Designing a nanobody against the flagellar assembly factor FliW

The nanobody covers a patch of bacterial FliW where a helix displays a tryptophan and a leucine, flanked by a proline-containing loop, an acidic helical turn and neighboring strands. All structures and outcomes here come from computational prediction rather than measurement, so real binding may differ.

Target: MSDEATTIEDKTIRFPGGIPGFPQLERFVLVEVAPDSPFHELRSLDDPDVAMLVTVPWLFFPDYAPEIPEEDRVELGIERPEDATVFTTVSFDPDDENALILNLLGPFVVNVAERVGRQLVLADSDYPARARVELAAT

Starting binder: QVQLQESGGGLVQPGGSLRLSCAASGSDVATSGVGWYRQAPGKQREPVAISPINADIYYAEPVKGRFTISRDNAQNKVYLQMNSLKPEDTAVYYCWLFDYVKNKPSWGQGTQVTVSS

Backbone model:
Amino acid sequence: MSDEATTIEDKTIRFPGGIPGFPQLERFVLVEVAPDSPFHELRSLDDPDVAMLVTVPWLFFPDYAPEIPEEDRVELGIERPEDATVFTTVSFDPDDENALILNLLGPFVVNVAERVGRQLVLADSDYPARARVELAAT
Amino acid sequence: QVQLQESGGGLVQPGGSLRLSCAASGSDVATSGVGWYRQAPGKQREPVAISPINADIYYAEPVKGRFTISRDNAQNKVYLQMNSLKPEDTAVYYCWLFDYVKNKPSWGQGTQVTVSS
Repeated sequence: MSDEATTIEDKTIRFPGGIPGFPQLERFVLVEVAPDSPFHELRSLDDPDVAMLVTVPWLFFPDYAPEIPEEDRVELGIERPEDATVFTTVSFDPDDENALILNLLGPFVVNVAERVGRQLVLADSDYPARARVELAAT
Repeated sequence: QVQLQESGGGLVQPGGSLRLSCAASGSDVATSGVGWYRQAPGKQREPVAISPINADIYYAEPVKGRFTISRDNAQNKVYLQMNSLKPEDTAVYYCWLFDYVKNKPSWGQGTQVTVSS
């Protein structure tokens, strides 16, 4: 039996009420940028011009410890750590192609099994929306 | 209290292999993000291999195809198999664990890997 790619509906992650800046865009997919890449593209199914690069923040900020508010955990159905995954947007520094900018203030939290998520705003934290890291040489 | 203890480092010739082990206590490897970082003299600590709980395993470009991270949940251990070692792999290697239940990162003390003829 082939375990071939599922339909686009099976890969869709829903964000009820959209995400900050795009309140009407509720359906996204994660597309691998390249095999074994730390980067994925979060691409809207509702507006083909909207896509953003995302990554696992611990690659670059291993001490990152975002606290997910209880109301968000309950709303997303997250009861155990393995129920969720976390990622942030990432971009290249326009003035230095060897540096990355991550939005540590606004992580995405997704319930893996239910394929429902939310982009948080960690308003009570000191995490920056534009955390800069230089890529390691060699 | 979460404790991580690395072992398996040492001196090895180029082309050789080493297997690093990390024994964890105070946290469950099965419900944690785990990984390995390394720091060469005069350089910043950098990721080598990261295994998040619900995402793909990441390997840094210089080690792809040569290094493999794995877990033994029953023994609460994390491993790094390092093959085809190069002098550029010389560094202190640190076990890393993010306990998602406690929302807390932890680091081992590090183990030295030296690749030299």

Residues are numbered sequentially along each chain, not by an antibody scheme. The binder's CDR2 lies near target Val56, Leu59 and Glu82, while its CDR3 covers target Trp58 and the loop from Pro62 to Pro66. Each mutant is built from and compared with the reference, the best design so far, which is initially the starting binder.

1. W96L and N103I change CDR3. Binder Trp96 rests on target Trp58 and Pro62 and hydrogen-bonds to the Pro62 backbone, while binder Asn103 bonds to the backbone of target Ala65 and Pro66. The pair is predicted to diminish binding greatly. The mutant cannot be placed reliably on FliW. Neither new side chain can hydrogen-bond, a plausible cause, but their effects cannot be separated here.

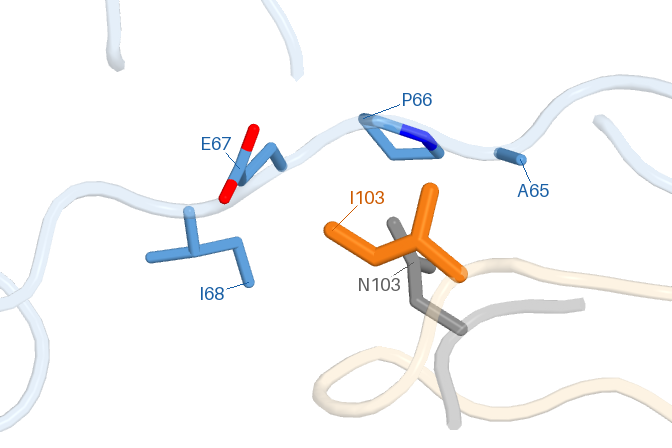
N103I beside target Ala65 to Ile68, with the old side chain gray, the new one orange and target residues blue. Each close-up shows one of several predicted models, with close polar atoms joined by dashes; a bond that most other predictions lack is treated as absent in the text.

2. A55T enlarges a CDR2 alanine that only grazes target Val56 and Thr85. This mutant comes out behind in the prediction. Threonine merely brushes Thr85, and so small a change in contacts does not explain the setback.

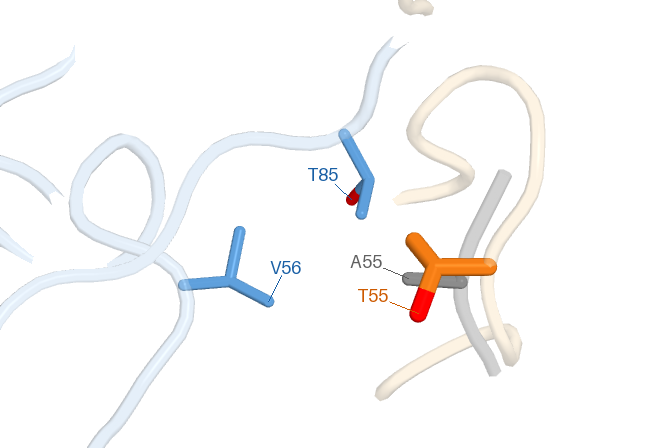
A55T with target Val56 and Thr85.

3. N103R replaces the CDR3 asparagine that bonds to the backbone of target Ala65 and Pro66. Predicted binding diminishes sharply, and no dependable arrangement of the complex emerges. Arginine can donate hydrogen bonds, but is probably too long to make them where the short amide does.

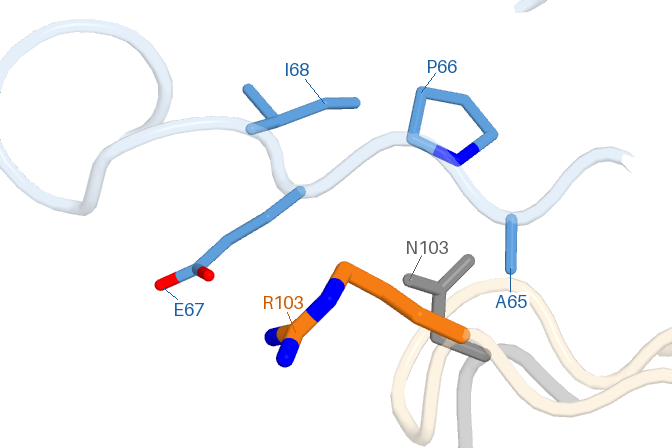
N103R beside target Ala65, Pro66, Glu67 and Ile68.

4. N54D puts a charge in CDR2, where Asn54 bonds to the backbone of target Glu82 and Ala84 and lies against target Val112. The mutant falls far behind in the prediction. The binder docks differently, with Asp54 skimming target Val33, Ala34 and Pro35. Aspartate cannot donate the amide's hydrogen bonds, and the acidic turn probably repels it.

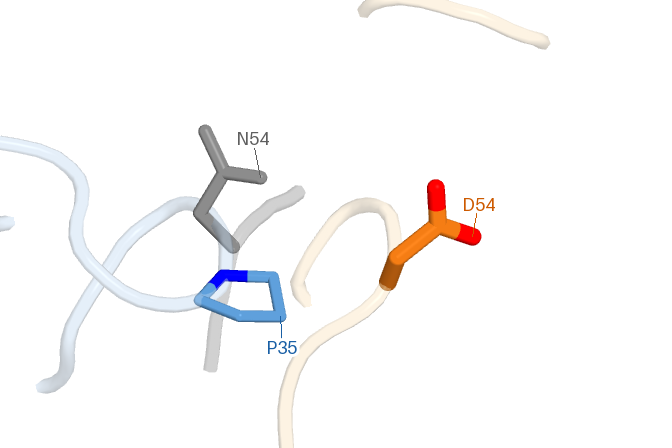
N54D near target Pro35, with the old binder laid onto the new pose.

5. N54G and A55L remove that same amide and enlarge the neighboring alanine, which lightly touches target Val56 and Thr85. Together they are predicted to diminish binding. Gly54 only grazes target Val112, and Leu55 sits loosely by target Leu30, Val56 and Thr85. Binder Thr31 reaches target Glu82 and the backbone of binder Ile53 bonds to Thr85, but binder Trp96 stops resting on target Pro62. The gains may not repay the lost asparagine bonds, though neither swap is tested alone.

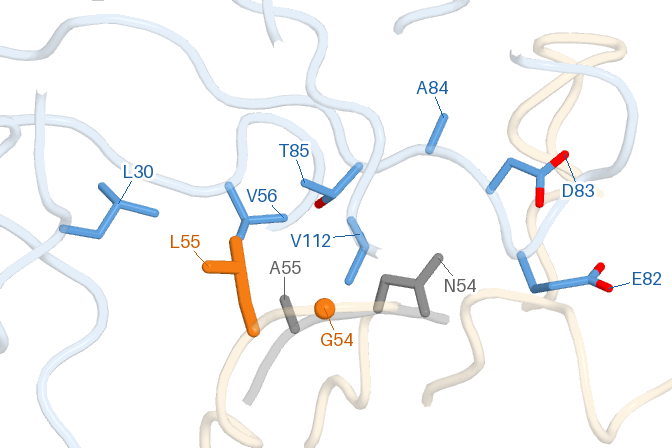
N54G and A55L among target Leu30, Val56, Glu82 to Thr85, and Val112.

6. I50V trims a CDR2 isoleucine that leans on target Leu59. The swap is predicted to boost binding, and this mutant becomes the reference. Valine keeps the same partner. It may fit more comfortably, but the contacts show no clear cause.

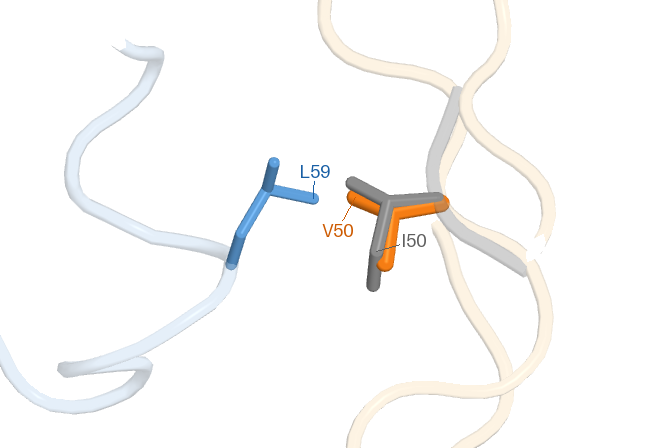
I50V against target Leu59.

7. P52L exchanges a CDR2 proline that touches target Val56. The mutant comes out ahead in the prediction, so Leu52 joins Val50 in the reference. Leucine keeps Val56 and also reaches target Trp58, which binder Tyr100 no longer contacts. The longer nonpolar side chain probably covers this hydrophobic patch better.

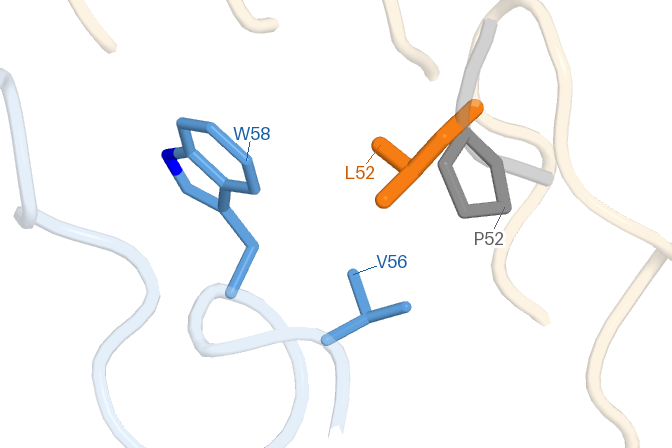
P52L with target Val56 and Trp58.

8. Y100F removes the hydroxyl from a CDR3 tyrosine lying on target Pro81. Predicted binding is about unchanged, and the reference keeps tyrosine. Phenylalanine touches target Trp58 as well as Pro81, suggesting that neither the hydroxyl nor the added contact matters much.

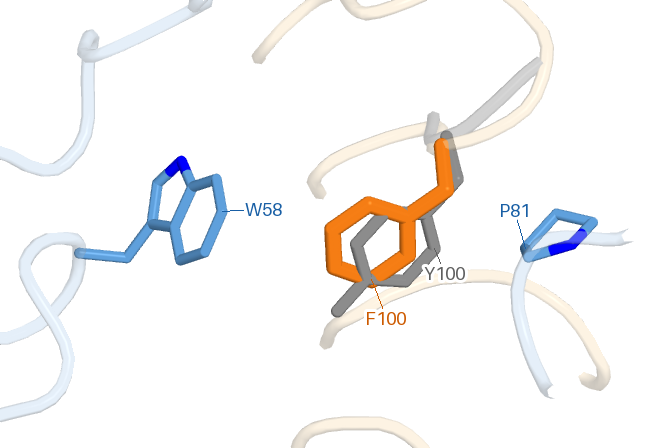
Y100F with target Trp58 and Pro81.

9. Y100A removes the whole ring that meets target Pro81. This mutant comes out roughly level in the prediction and is not carried forward. Alanine still reaches Pro81, so a small side chain appears sufficient here.

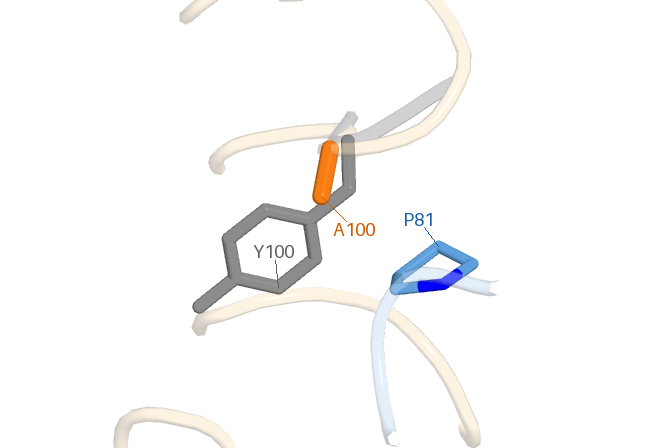
Y100A beside target Pro81.

10. V50A and N54S shrink CDR2 residues: Val50 sits against target Leu59, and Asn54 bonds to the backbone of target Glu82 and Ala84. The prediction puts this mutant far behind. Ala50 scarcely reaches Leu59, and Ser54 meets target Thr85 without the old bonds. Target Trp58 loses binder Leu52 and regains binder Tyr100. Both new side chains may be too short, and either could drive the loss.

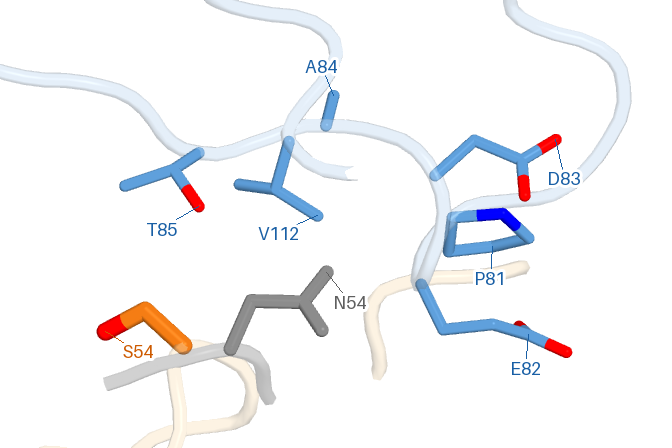
N54S with target Pro81 to Thr85 and Val112.

11. I53P and A55L flank binder Asn54. Ile53 touches target Pro81 and Glu82, while Ala55 has no consistent partner. The combination is predicted to boost binding, and both swaps enter the reference. Pro53 keeps Glu82, and Leu55 settles against target Thr85 and Phe87. Asn54 trades its backbone bonds for a hydrogen bond to target Asp83, binder Thr31 and Tyr100 reach Glu82, and binder Leu52 leaves target Val56. Since Leu55 also appears in unsuccessful mutant 5, any benefit from it may depend on the surrounding loop. Proline could also help by stiffening that loop.

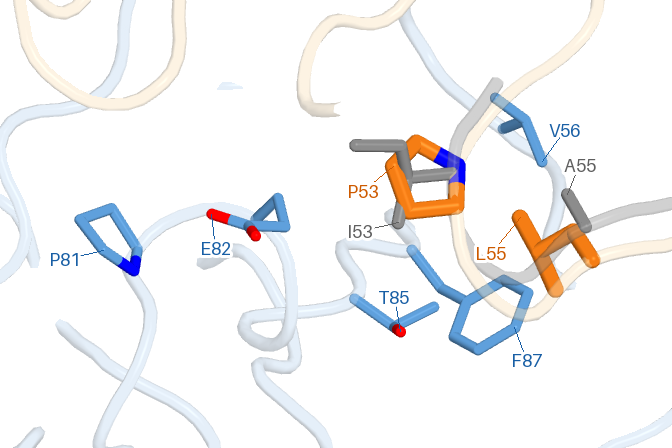
I53P and A55L with target Val56, Pro81, Glu82, Thr85 and Phe87.

12. N103I and K104R alter CDR3 neighbors. Asn103 bonds to the backbone of target Ala65 and Pro66, whereas Lys104 makes no lasting contact. Binding is predicted to diminish greatly, and the binder finds no reliable position. Losing the amide is the likelier cause, although the arginine may contribute.

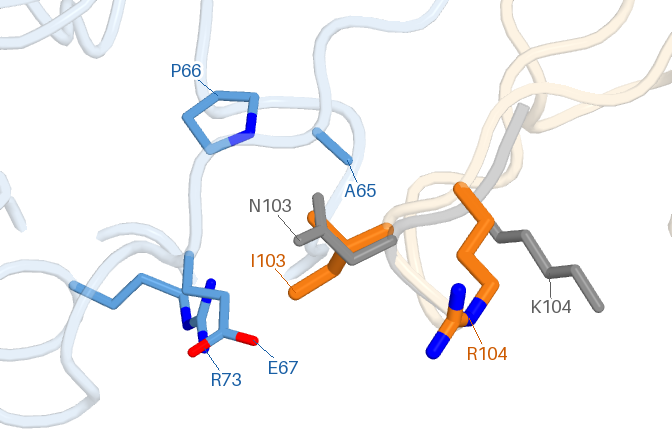
N103I and K104R laid onto the earlier design's pose, near target Ala65, Pro66, Glu67 and Arg73.

13. Y100W and N103T replace the CDR3 tyrosine on target Pro81 and Glu82 and the asparagine bonded to target Ala65 and Pro66. The mutant comes out far behind in the prediction. Trp100 lies against target Trp58 and Pro81, while Thr103 touches target Ala65 and Glu67 without the backbone bonds. Binder Asn54 switches from target Asp83 back to the Glu82 backbone, and binder Thr31 loses Glu82. Position 100 tolerates smaller residues, which points to the threonine, but tryptophan's bulk cannot be excluded.

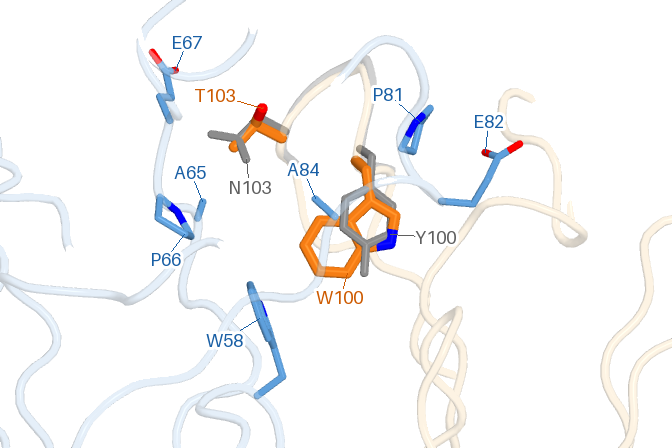
Y100W and N103T with target Trp58, Ala65 to Glu67, Pro81 and Glu82.

14. F98L and N103I change CDR3 where Phe98 covers target Trp58 and Ala65 and Asn103 bonds to the loop backbone. The swaps are predicted to diminish binding. Leu98 retains only Trp58, and Ile103 meets target Trp58 and Pro66 without hydrogen bonding. Among other shifts, binder Trp96 no longer rests on target Pro62, and binder Asn54 trades target Asp83 for the Glu82 backbone. The missing amide again seems costly. The loss is milder than in the other Ile103 mutants, perhaps because the smaller Leu98 leaves room for isoleucine.

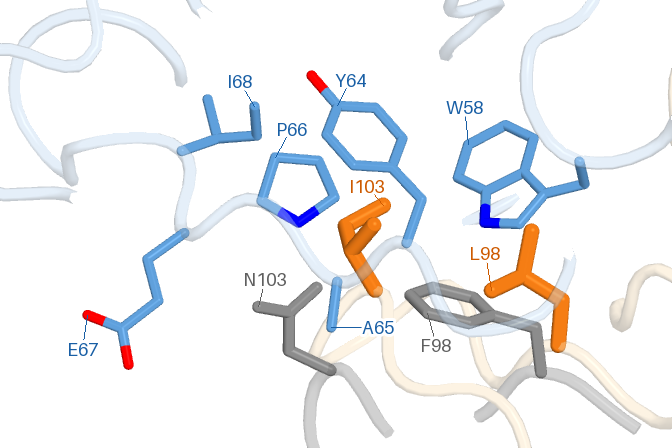
F98L and N103I with target Trp58 and Tyr64 to Ile68.

15. Y100F is repeated in the current reference, where binder Tyr100 touches target Pro81 and Glu82. The prediction shows essentially no change, so tyrosine stays. Phenylalanine keeps those partners and adds target Trp58, again suggesting a dispensable hydroxyl.

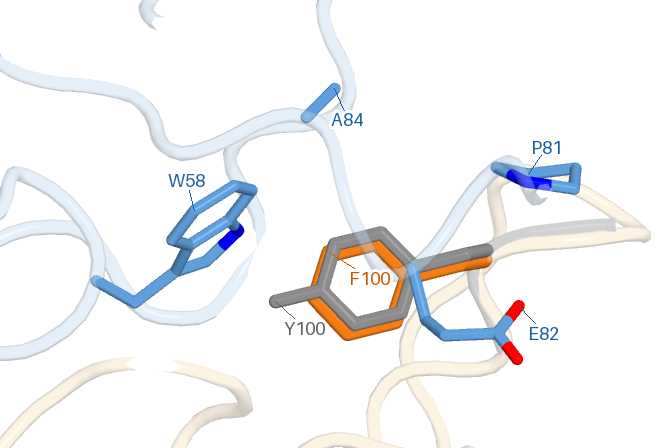
Y100F with target Trp58, Pro81, Glu82 and Ala84.

16. W96F shrinks the CDR3 ring that lies on target Trp58 and Pro62 and bonds to the Pro62 backbone. This single swap leaves the mutant far behind in the prediction, with no trustworthy docking. Phenylalanine lacks both the breadth and the NH donor of the indole, so aromatic character alone appears insufficient.

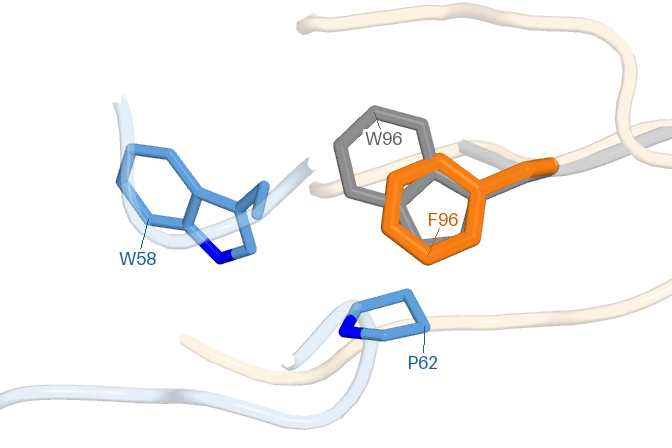
W96F laid onto the earlier design's pose, beside target Trp58 and Pro62.

The best design overall is mutant 11, which carries I50V, P52L, I53P and A55L and comes out far ahead of the starting binder in the prediction, with a confidently modelled interface.

Final binder: QVQLQESGGGLVQPGGSLRLSCAASGSDVATSGVGWYRQAPGKQREPVAVSLPNLDIYYAEPVKGRFTISRDNAQNKVYLQMNSLKPEDTAVYYCWLFDYVKNKPSWGQGTQVTVSS

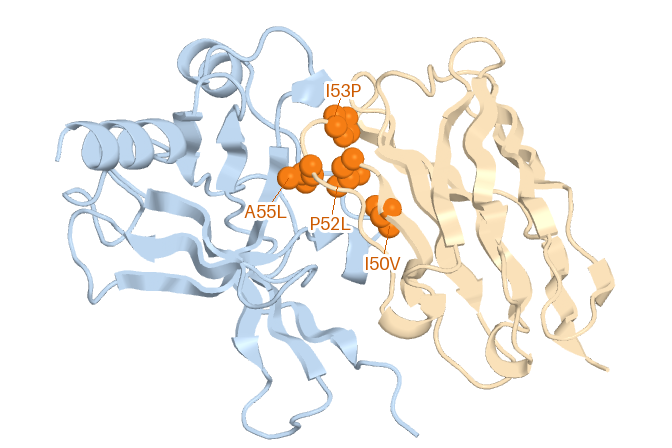
The final complex, with the target pale blue, the binder pale orange and side chains that differ from the start as orange spheres.

Against FliW, the predictions favor a CDR3 that hydrogen-bonds to the target's loop backbone, with tryptophan at binder position 96 for Pro62 and asparagine at 103 for Ala65 and Pro66. Binder Phe98 helps cover target Trp58, though its separate value is untested, while position 100 accepts tyrosine, phenylalanine or alanine. Framework Tyr37 and Trp107 also contact target Pro62 but are never varied.

In CDR2, the predictions favor medium-sized nonpolar side chains: Val50 against target Leu59, Leu52 against target Trp58, and Pro53 together with Leu55, which reaches target Thr85 and Phe87. Between that pair, Asn54 offers a neutral hydrogen-bond donor to the acidic turn. The changes to avoid are replacing binder Trp96 or Asn103, putting a negative charge at 54 or threonine at 55 and, on the weaker evidence of paired swaps, shortening Asn54 or cutting Val50 down to alanine.